Side-chain replacements in a nanobody against a DJ-1/PfpI domain-containing protein

The starting design was a 117-residue nanobody modelled against a mainly helical patch on a DJ-1/PfpI domain-containing protein from Mycoplasma todarodis. All structures here were computed, and every statement about binding rests on a predicted interface score, not a measurement.

Target: MNVGGDMKNIAILVADGFEDTELIGAIDFWTREEIDFDLISIHNKKEVKGSYFAKIDTIPIDGINFDNYEHLFIPGGKSGVHFQNFNRTTEIILDFYNKNKGVFAICAAPLLLHQANILKDKTFTCWPGLNLPKSTNSECEISGNVITGRDYLSTISFAKEVSKYIKK

Starting nanobody: QVQLQESGGGLVQAGGSLRLSCAASGSTSSIYNMGWYRQAPGKQRELVAVIFGRDTDYADSVKGRFTISRDNAKNTVYLQMDSLRPEDTAVYYCNANILTVGVSGYWGQGTQVTVSS

Structure prediction before any mutation:
Amino acid sequence: MNVGGDMKNIAILVADGFEDTELIGAIDFWTREEIDFDLISIHNKKEVKGSYFAKIDTIPIDGINFDNYEHLFIPGGKSGVHFQNFNRTTEIILDFYNKNKGVFAICAAPLLLHQANILKDKTFTCWPGLNLPKSTNSECEISGNVITGRDYLSTISFAKEVSKYIKK
Amino acid sequence: QVQLQESGGGLVQAGGSLRLSCAASGSTSSIYNMGWYRQAPGKQRELVAVIFGRDTDYADSVKGRFTISRDNAKNTVYLQMDSLRPEDTAVYYCNANILTVGVSGYWGQGTQVTVSS
Repeated sequence: MNVGGDMKNIAILVADGFEDTELIGAIDFWTREEIDFDLISIHNKKEVKGSYFAKIDTIPIDGINFDNYEHLFIPGGKSGVHFQNFNRTTEIILDFYNKNKGVFAICAAPLLLHQANILKDKTFTCWPGLNLPKSTNSECEISGNVITGRDYLSTISFAKEVSKYIKK
Repeated sequence: QVQLQESGGGLVQAGGSLRLSCAASGSTSSIYNMGWYRQAPGKQRELVAVIFGRDTDYADSVKGRFTISRDNAKNTVYLQMDSLRPEDTAVYYCNANILTVGVSGYWGQGTQVTVSS
């Protein structure tokens, strides 16, 4: 019989250079909240390295069916360049967004949502160094199915709002 | 629109050095990051180095040998390649990513680097 979860809460896209606090802090919080997730490497690897010292086991993206996830999360960090040059980033973001699934991004990662054109009429925050027009500089913004966080110091506030969104 | 023009490729002996340049023109104020990718025959394109703001990042295979730098007055990014090895042989592409809504960023036409043993 099928005793496993056929649907997981969060697909987390990761690449080398992810912000260590943002990823580890969020998944620590969500684990304690009994929110499940998979860490998915856009490099198609079984391990990715953070910006500073973390090494995290991952699932290669080629084996992933995104229909098995309710929500999408992208952490920030130096990994942004990898997402911008990955040919499926916008496609994946739009797949979740257009299915009215949650789309969550923190720090530099909201730039990817902006580039996918899903922030047009939404309230959002992001890493101030991006200088994106209309960013609020709040620690966290909730706008429909899109939740954005400002920076690594906002990790827990962001993770709390995501947890509330998922459990409602 | 942004146009990218690479220069500086060529043939060099193993252990030697080359400096690649990538000049950006057009609507350059929207550029968020610039960097270098490379592709050897039969292989996938891979990131070599990227610069964004004051930060840089490098592929593990080139750390300590390659240095990316930027001249904002010229809208130009450089890749200093030292201690070159035959496995560095590839076409090197300049890349620039933008802040605005749209498709992925811009690419140059590529410049060949050949490292002979």

Numbering is sequential along each chain, without an antibody scheme. The nanobody's Y37, N95 and N97 all hydrogen-bonded to target N85, with W107 alongside, and its N33 bonded to target Q84. In CDR3, the backbones of I98 and L99 bonded to target Q115 and H114, respectively, while V101 lay against H114 and N117. The nanobody's L99 and Y32 both covered target L111, and Y32 also reached L130. Its L47, V50 and F52 rested on target H82, V81 and K78, respectively, and its D60 formed a salt bridge with target K49. Each design below was compared with its parent, the best design up to that point.

1. N33->D, in CDR1, was predicted to impair binding. The asparagine had hydrogen-bonded to target Q84, and the variant could not be placed with confidence. Aspartate has nearly the same shape, but it is charged and cannot donate a hydrogen bond, either of which may have mattered.

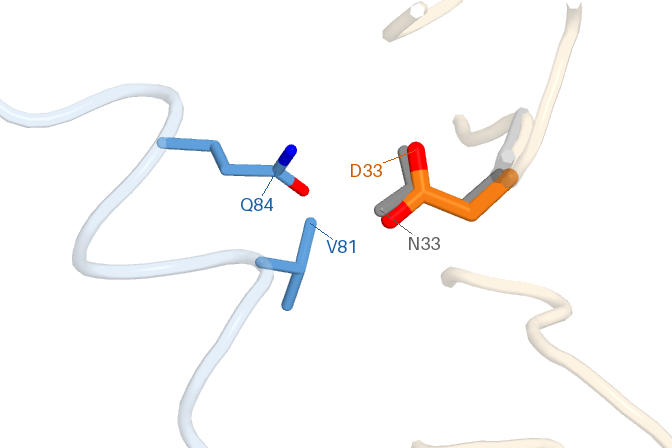
N33->D laid onto the parent's pose beside target V81 and Q84, with the old side chain gray, the new one orange and target residues blue. These views use one predicted model apiece and draw its polar contacts as dashes; the text follows the consensus of the predictions, so the two can differ.

2. The predicted effect of N95->S, at the base of CDR3, was negative. N95 had been one of the hydrogen-bond partners of target N85. No reliable pose emerged with serine, whose shorter side chain may have fallen short of that residue.

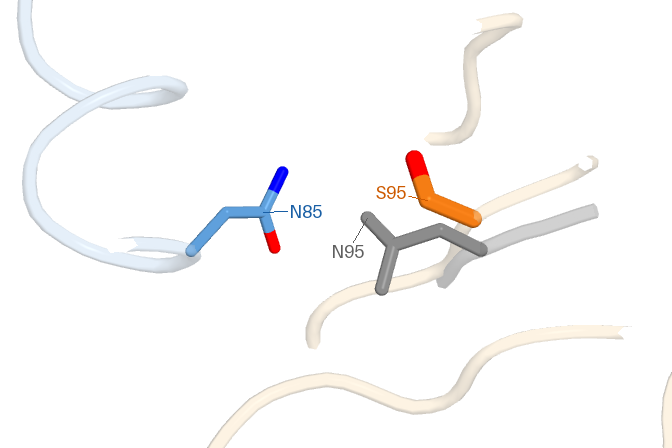
N95->S with target N85.

3. T56->Q, in CDR2, was inferior by the score. The threonine had only grazed target K78, yet the glutamine variant had no dependable placement. So marginal a contact does not explain the result.

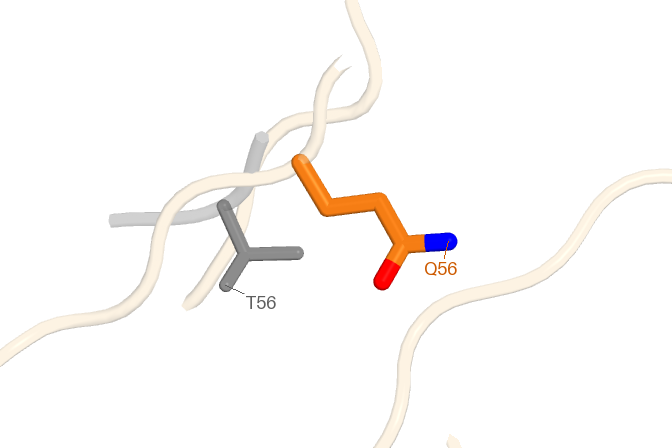
N95's neighbor loop CDR2 at T56->Q, with no target residue near enough to draw.

4. N97->Q, in CDR3, was predicted to be deleterious. N97 had lain against target Q84 while hydrogen-bonding to N85, and the variant's pose was uncertain. Glutamine keeps the amide but carries it one methylene farther out, which suggests that the group's exact position mattered.

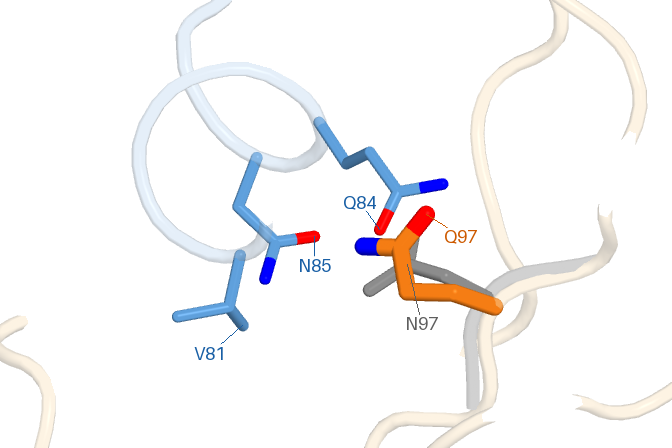
N97->Q laid onto the parent's pose, with target V81, Q84 and N85.

5. N95->D was predicted to impair binding. The original amide had bonded to target N85, whereas aspartate left the model unsure of the complex. Here the length was preserved, so the likely cost was the lost donor or a charge among neutral polar groups.

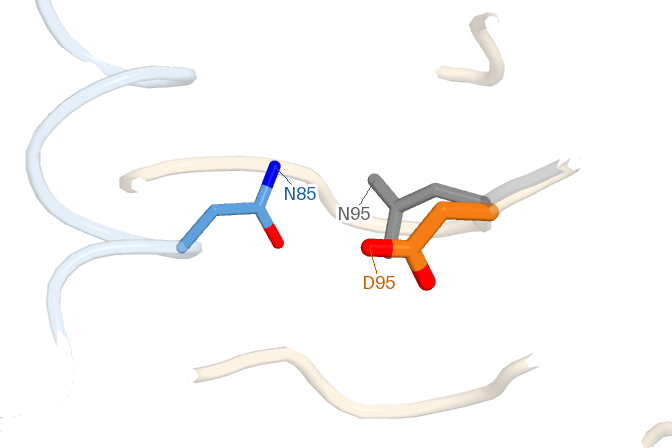
N95->D laid onto the parent's pose, with target N85.

6. For N97->L the predicted effect was negative, and no trustworthy pose was found. Leucine approximates the bulk of asparagine but cannot reproduce its side-chain hydrogen bond to target N85. Filling the space beside target Q84 was apparently not enough.

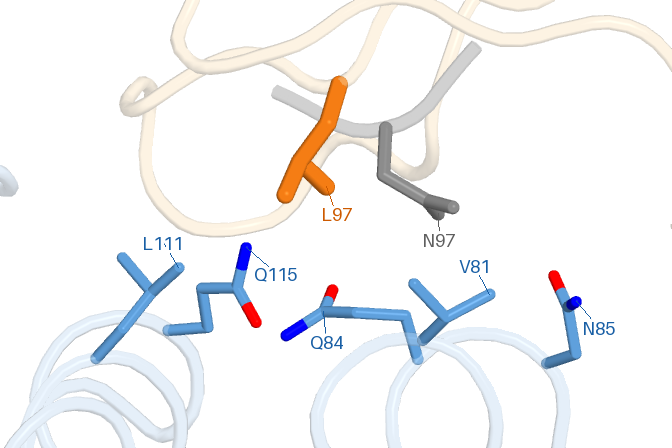
N97->L with target V81, Q84, N85, L111 and Q115.

7. L99->S, in CDR3, was inferior to the parent by the score. The leucine had covered target L111 and bonded through its backbone to H114; the variant's placement was unresolved. Serine could in principle keep a backbone bond, so the loss of hydrophobic packing is the more plausible cause.

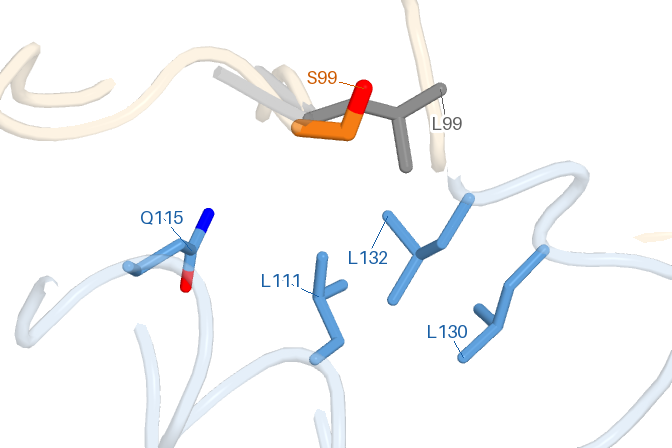
L99->S with target L111, Q115, L130 and L132.

8. N97->T was predicted to be deleterious. The asparagine's contacts with target Q84 and N85 gave way to an ill-defined complex. Threonine is polar, but shorter and branched near the backbone. Together with the glutamine and leucine results, this suggested that both the reach and the chemistry of asparagine were needed.

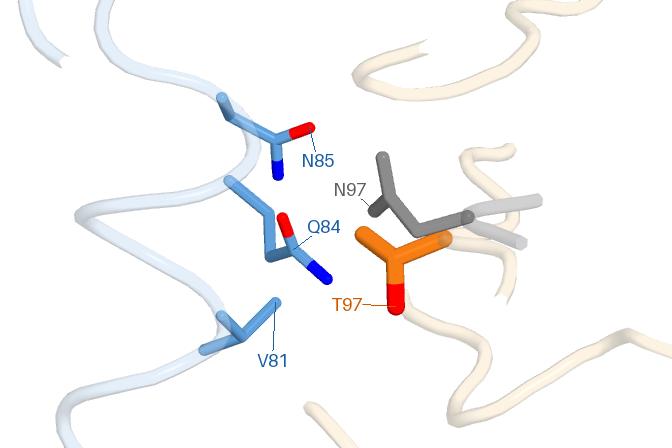
N97->T with target V81, Q84 and N85.

9. G102->L, in CDR3, had a negative predicted effect. The glycine had made only light contact with target Q115, and the variant could not be positioned reliably. A bulky side chain may have crowded the loop or excluded a backbone conformation open to glycine.

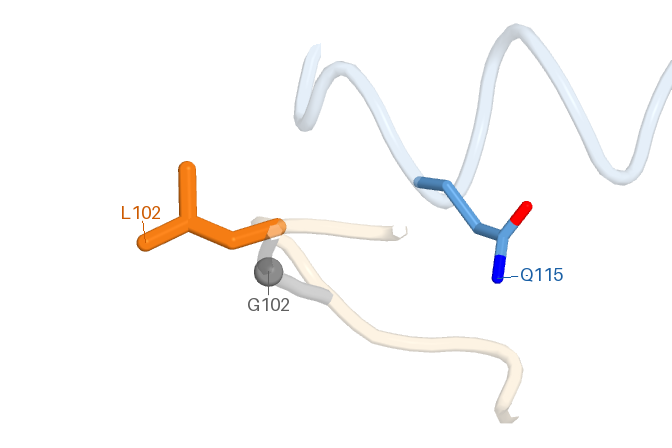
G102->L laid onto the parent's pose, with target Q115.

10. G105->N, late in CDR3, was predicted to improve binding greatly. The glycine had no consistent target contact, whereas the asparagine hydrogen-bonded to the backbone of target Q84. The new amide probably extended the polar network around Q84 and N85, and replacing glycine may also have steadied the loop. This design became the parent.

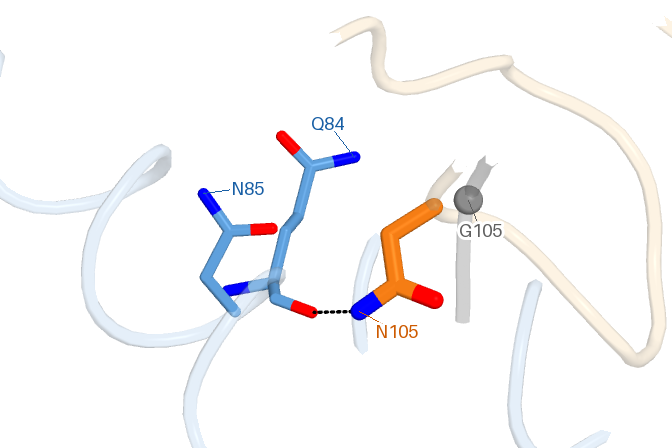
G105->N with target Q84 and N85.

11. T100->L, in CDR3, was predicted to be strongly deleterious. The threonine had just brushed target H114 and Q115, and leucine yielded no convincing pose. Those faint contacts do not account for so large an effect, although a small polar residue may have helped shape the loop.

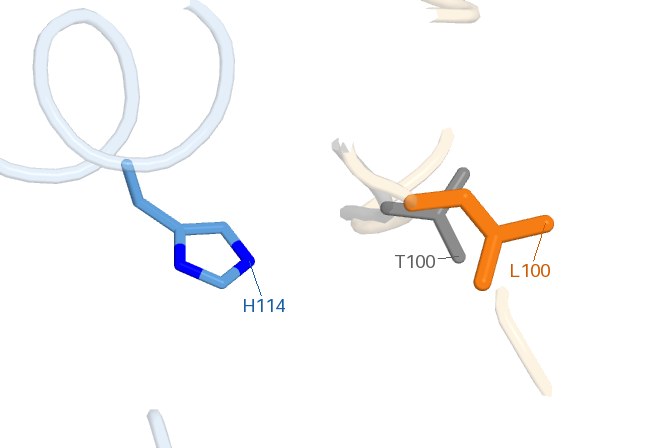
T100->L with target H114.

12. I98->T, also in CDR3, was superior by the score. Isoleucine had bonded through its backbone to target Q115; threonine kept that bond and added a backbone bond to Q84. The nanobody's T100 gained a backbone bond to Q115, while N105 lost its bond to Q84. Because the gains involved the nanobody's main chain, the smaller, more polar residue probably acted by letting the loop settle differently. The design, carrying G105->N/I98->T, became the parent.

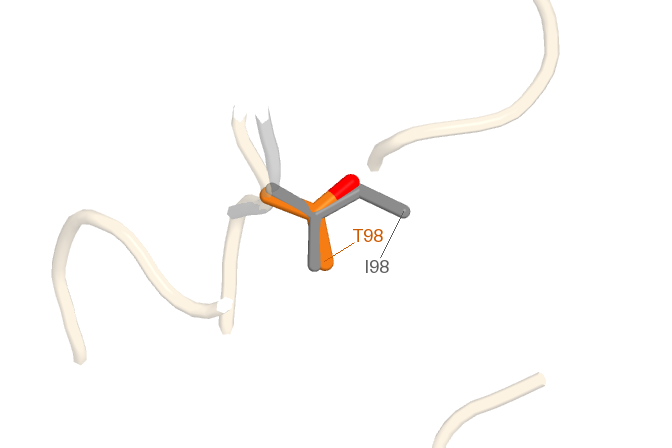
I98->T, with no target residue close enough to be drawn.

13. F52->I, in CDR2, was predicted to be beneficial. Both side chains lay against target K78, whose long aliphatic stem suits a hydrophobic partner. With isoleucine, the nanobody's T56 also gained a backbone hydrogen bond to K78, perhaps because removing the ring allowed a closer approach. The replacement joined the previous two in the new parent.

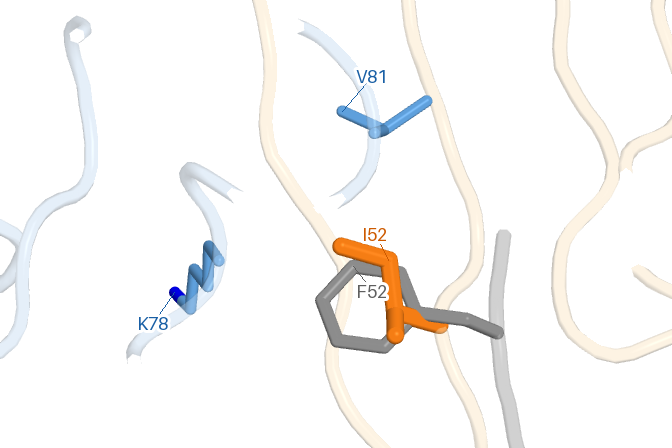
F52->I with target K78 and V81.

14. D57->G, in CDR2, was predicted to impair binding. The aspartate had rested against target K78, and glycine made no lasting contact. Lost packing, the removal of a negative charge near the lysine and a looser loop could each have contributed.

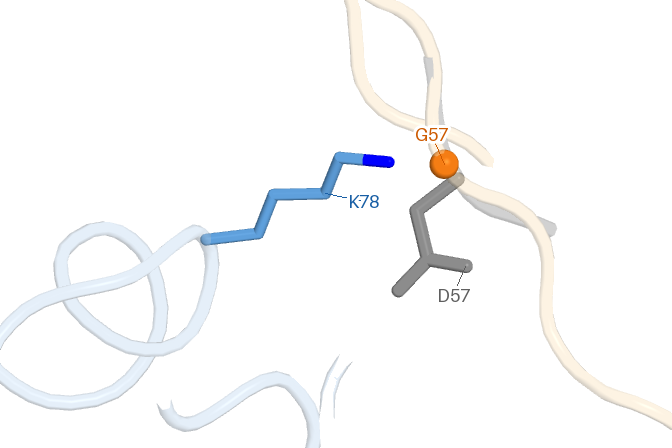
D57->G with target K78.

15. T56->Y was predicted to be neutral, and the parent was kept. The backbone bond to target K78 survived, as a main-chain interaction can, and the nanobody's Y32 gained contact with target W127 without a net benefit. Since tyrosine was tolerated, bulk alone is unlikely to explain the glutamine result, though that design had a different parent.

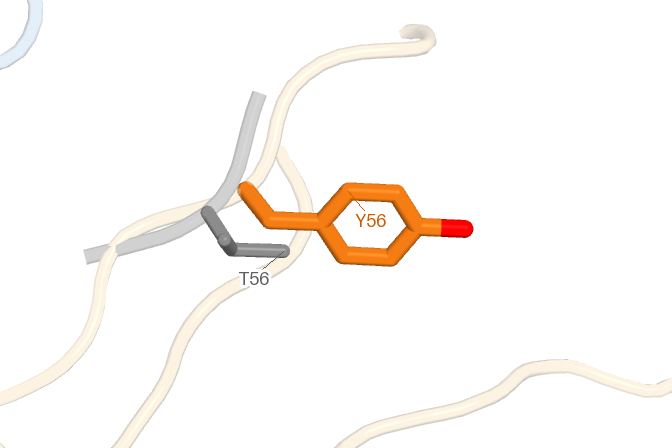
T56->Y, with no target residue within drawing range.

16. N95->T was inferior by the score. The hydrogen bond to target N85 dwindled to a slight touch. The nanobody also lost the contacts of N33 with target V81 and I52 with K78, and the backbone bond from T98 to Q84. New packing of its Y37 against N85 and S104 against Q115 did not compensate. As with serine and aspartate, the asparagine amide seemed hard to replace, and here its removal appeared to disturb the wider interface.

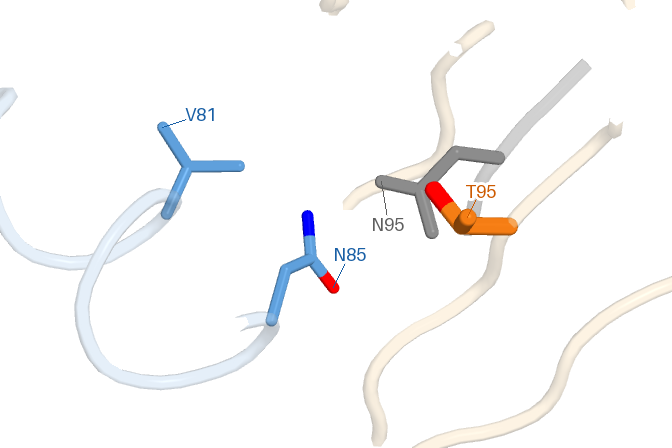
N95->T with target V81 and N85.

The best design overall was design 13, carrying F52->I/I98->T/G105->N. It had a confidently modelled interface and was far superior to the start by the score.

Final nanobody: QVQLQESGGGLVQAGGSLRLSCAASGSTSSIYNMGWYRQAPGKQRELVAVIIGRDTDYADSVKGRFTISRDNAKNTVYLQMDSLRPEDTAVYYCNANTLTVGVSNYWGQGTQVTVSS

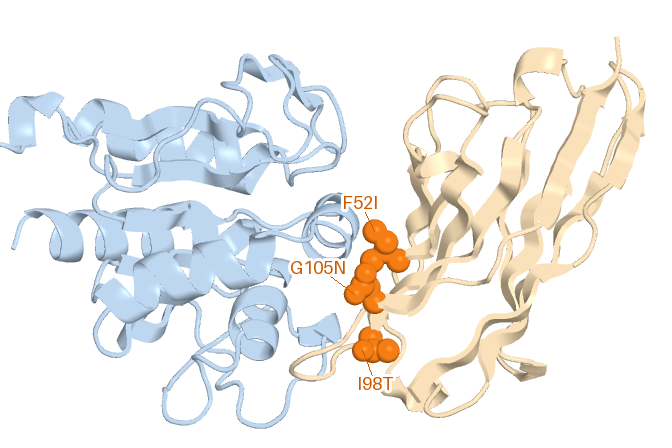
The whole final complex, with the target pale blue, the nanobody pale orange and the side chains that differ from the start as orange spheres.

For this target, the predictions favored neutral amides facing Q84 and N85. Asparagine was preferred at nanobody positions 33, 95 and 97 over every alternative tried, with Y37 and W107 completing the surroundings of N85. Asparagine at 105 gave the largest predicted gain, although its hydrogen bond did not persist.

Target H114 and Q115 were held largely by the CDR3 backbone, through T98, L99, T100 and G102 in the final model. The predictions favored threonine at 98 and 100, glycine at 102, and hydrophobic leucine at 99 to cover target L111 beside the nanobody's Y32. Around target K78 they favored isoleucine over phenylalanine at 52, aspartate over glycine at 57, and threonine or tyrosine at 56. The packing of L47 and V50 and the salt bridge from D60 to target K49 were retained but never tested.

By these predictions, the changes to avoid were altering the length, charge or polarity of the asparagines facing Q84 and N85, removing the hydrophobic side chain at 99 or the aspartate at 57, and introducing leucine at 100 or 102 or glutamine at 56. Light contact with the target did not mean that a position was free to change.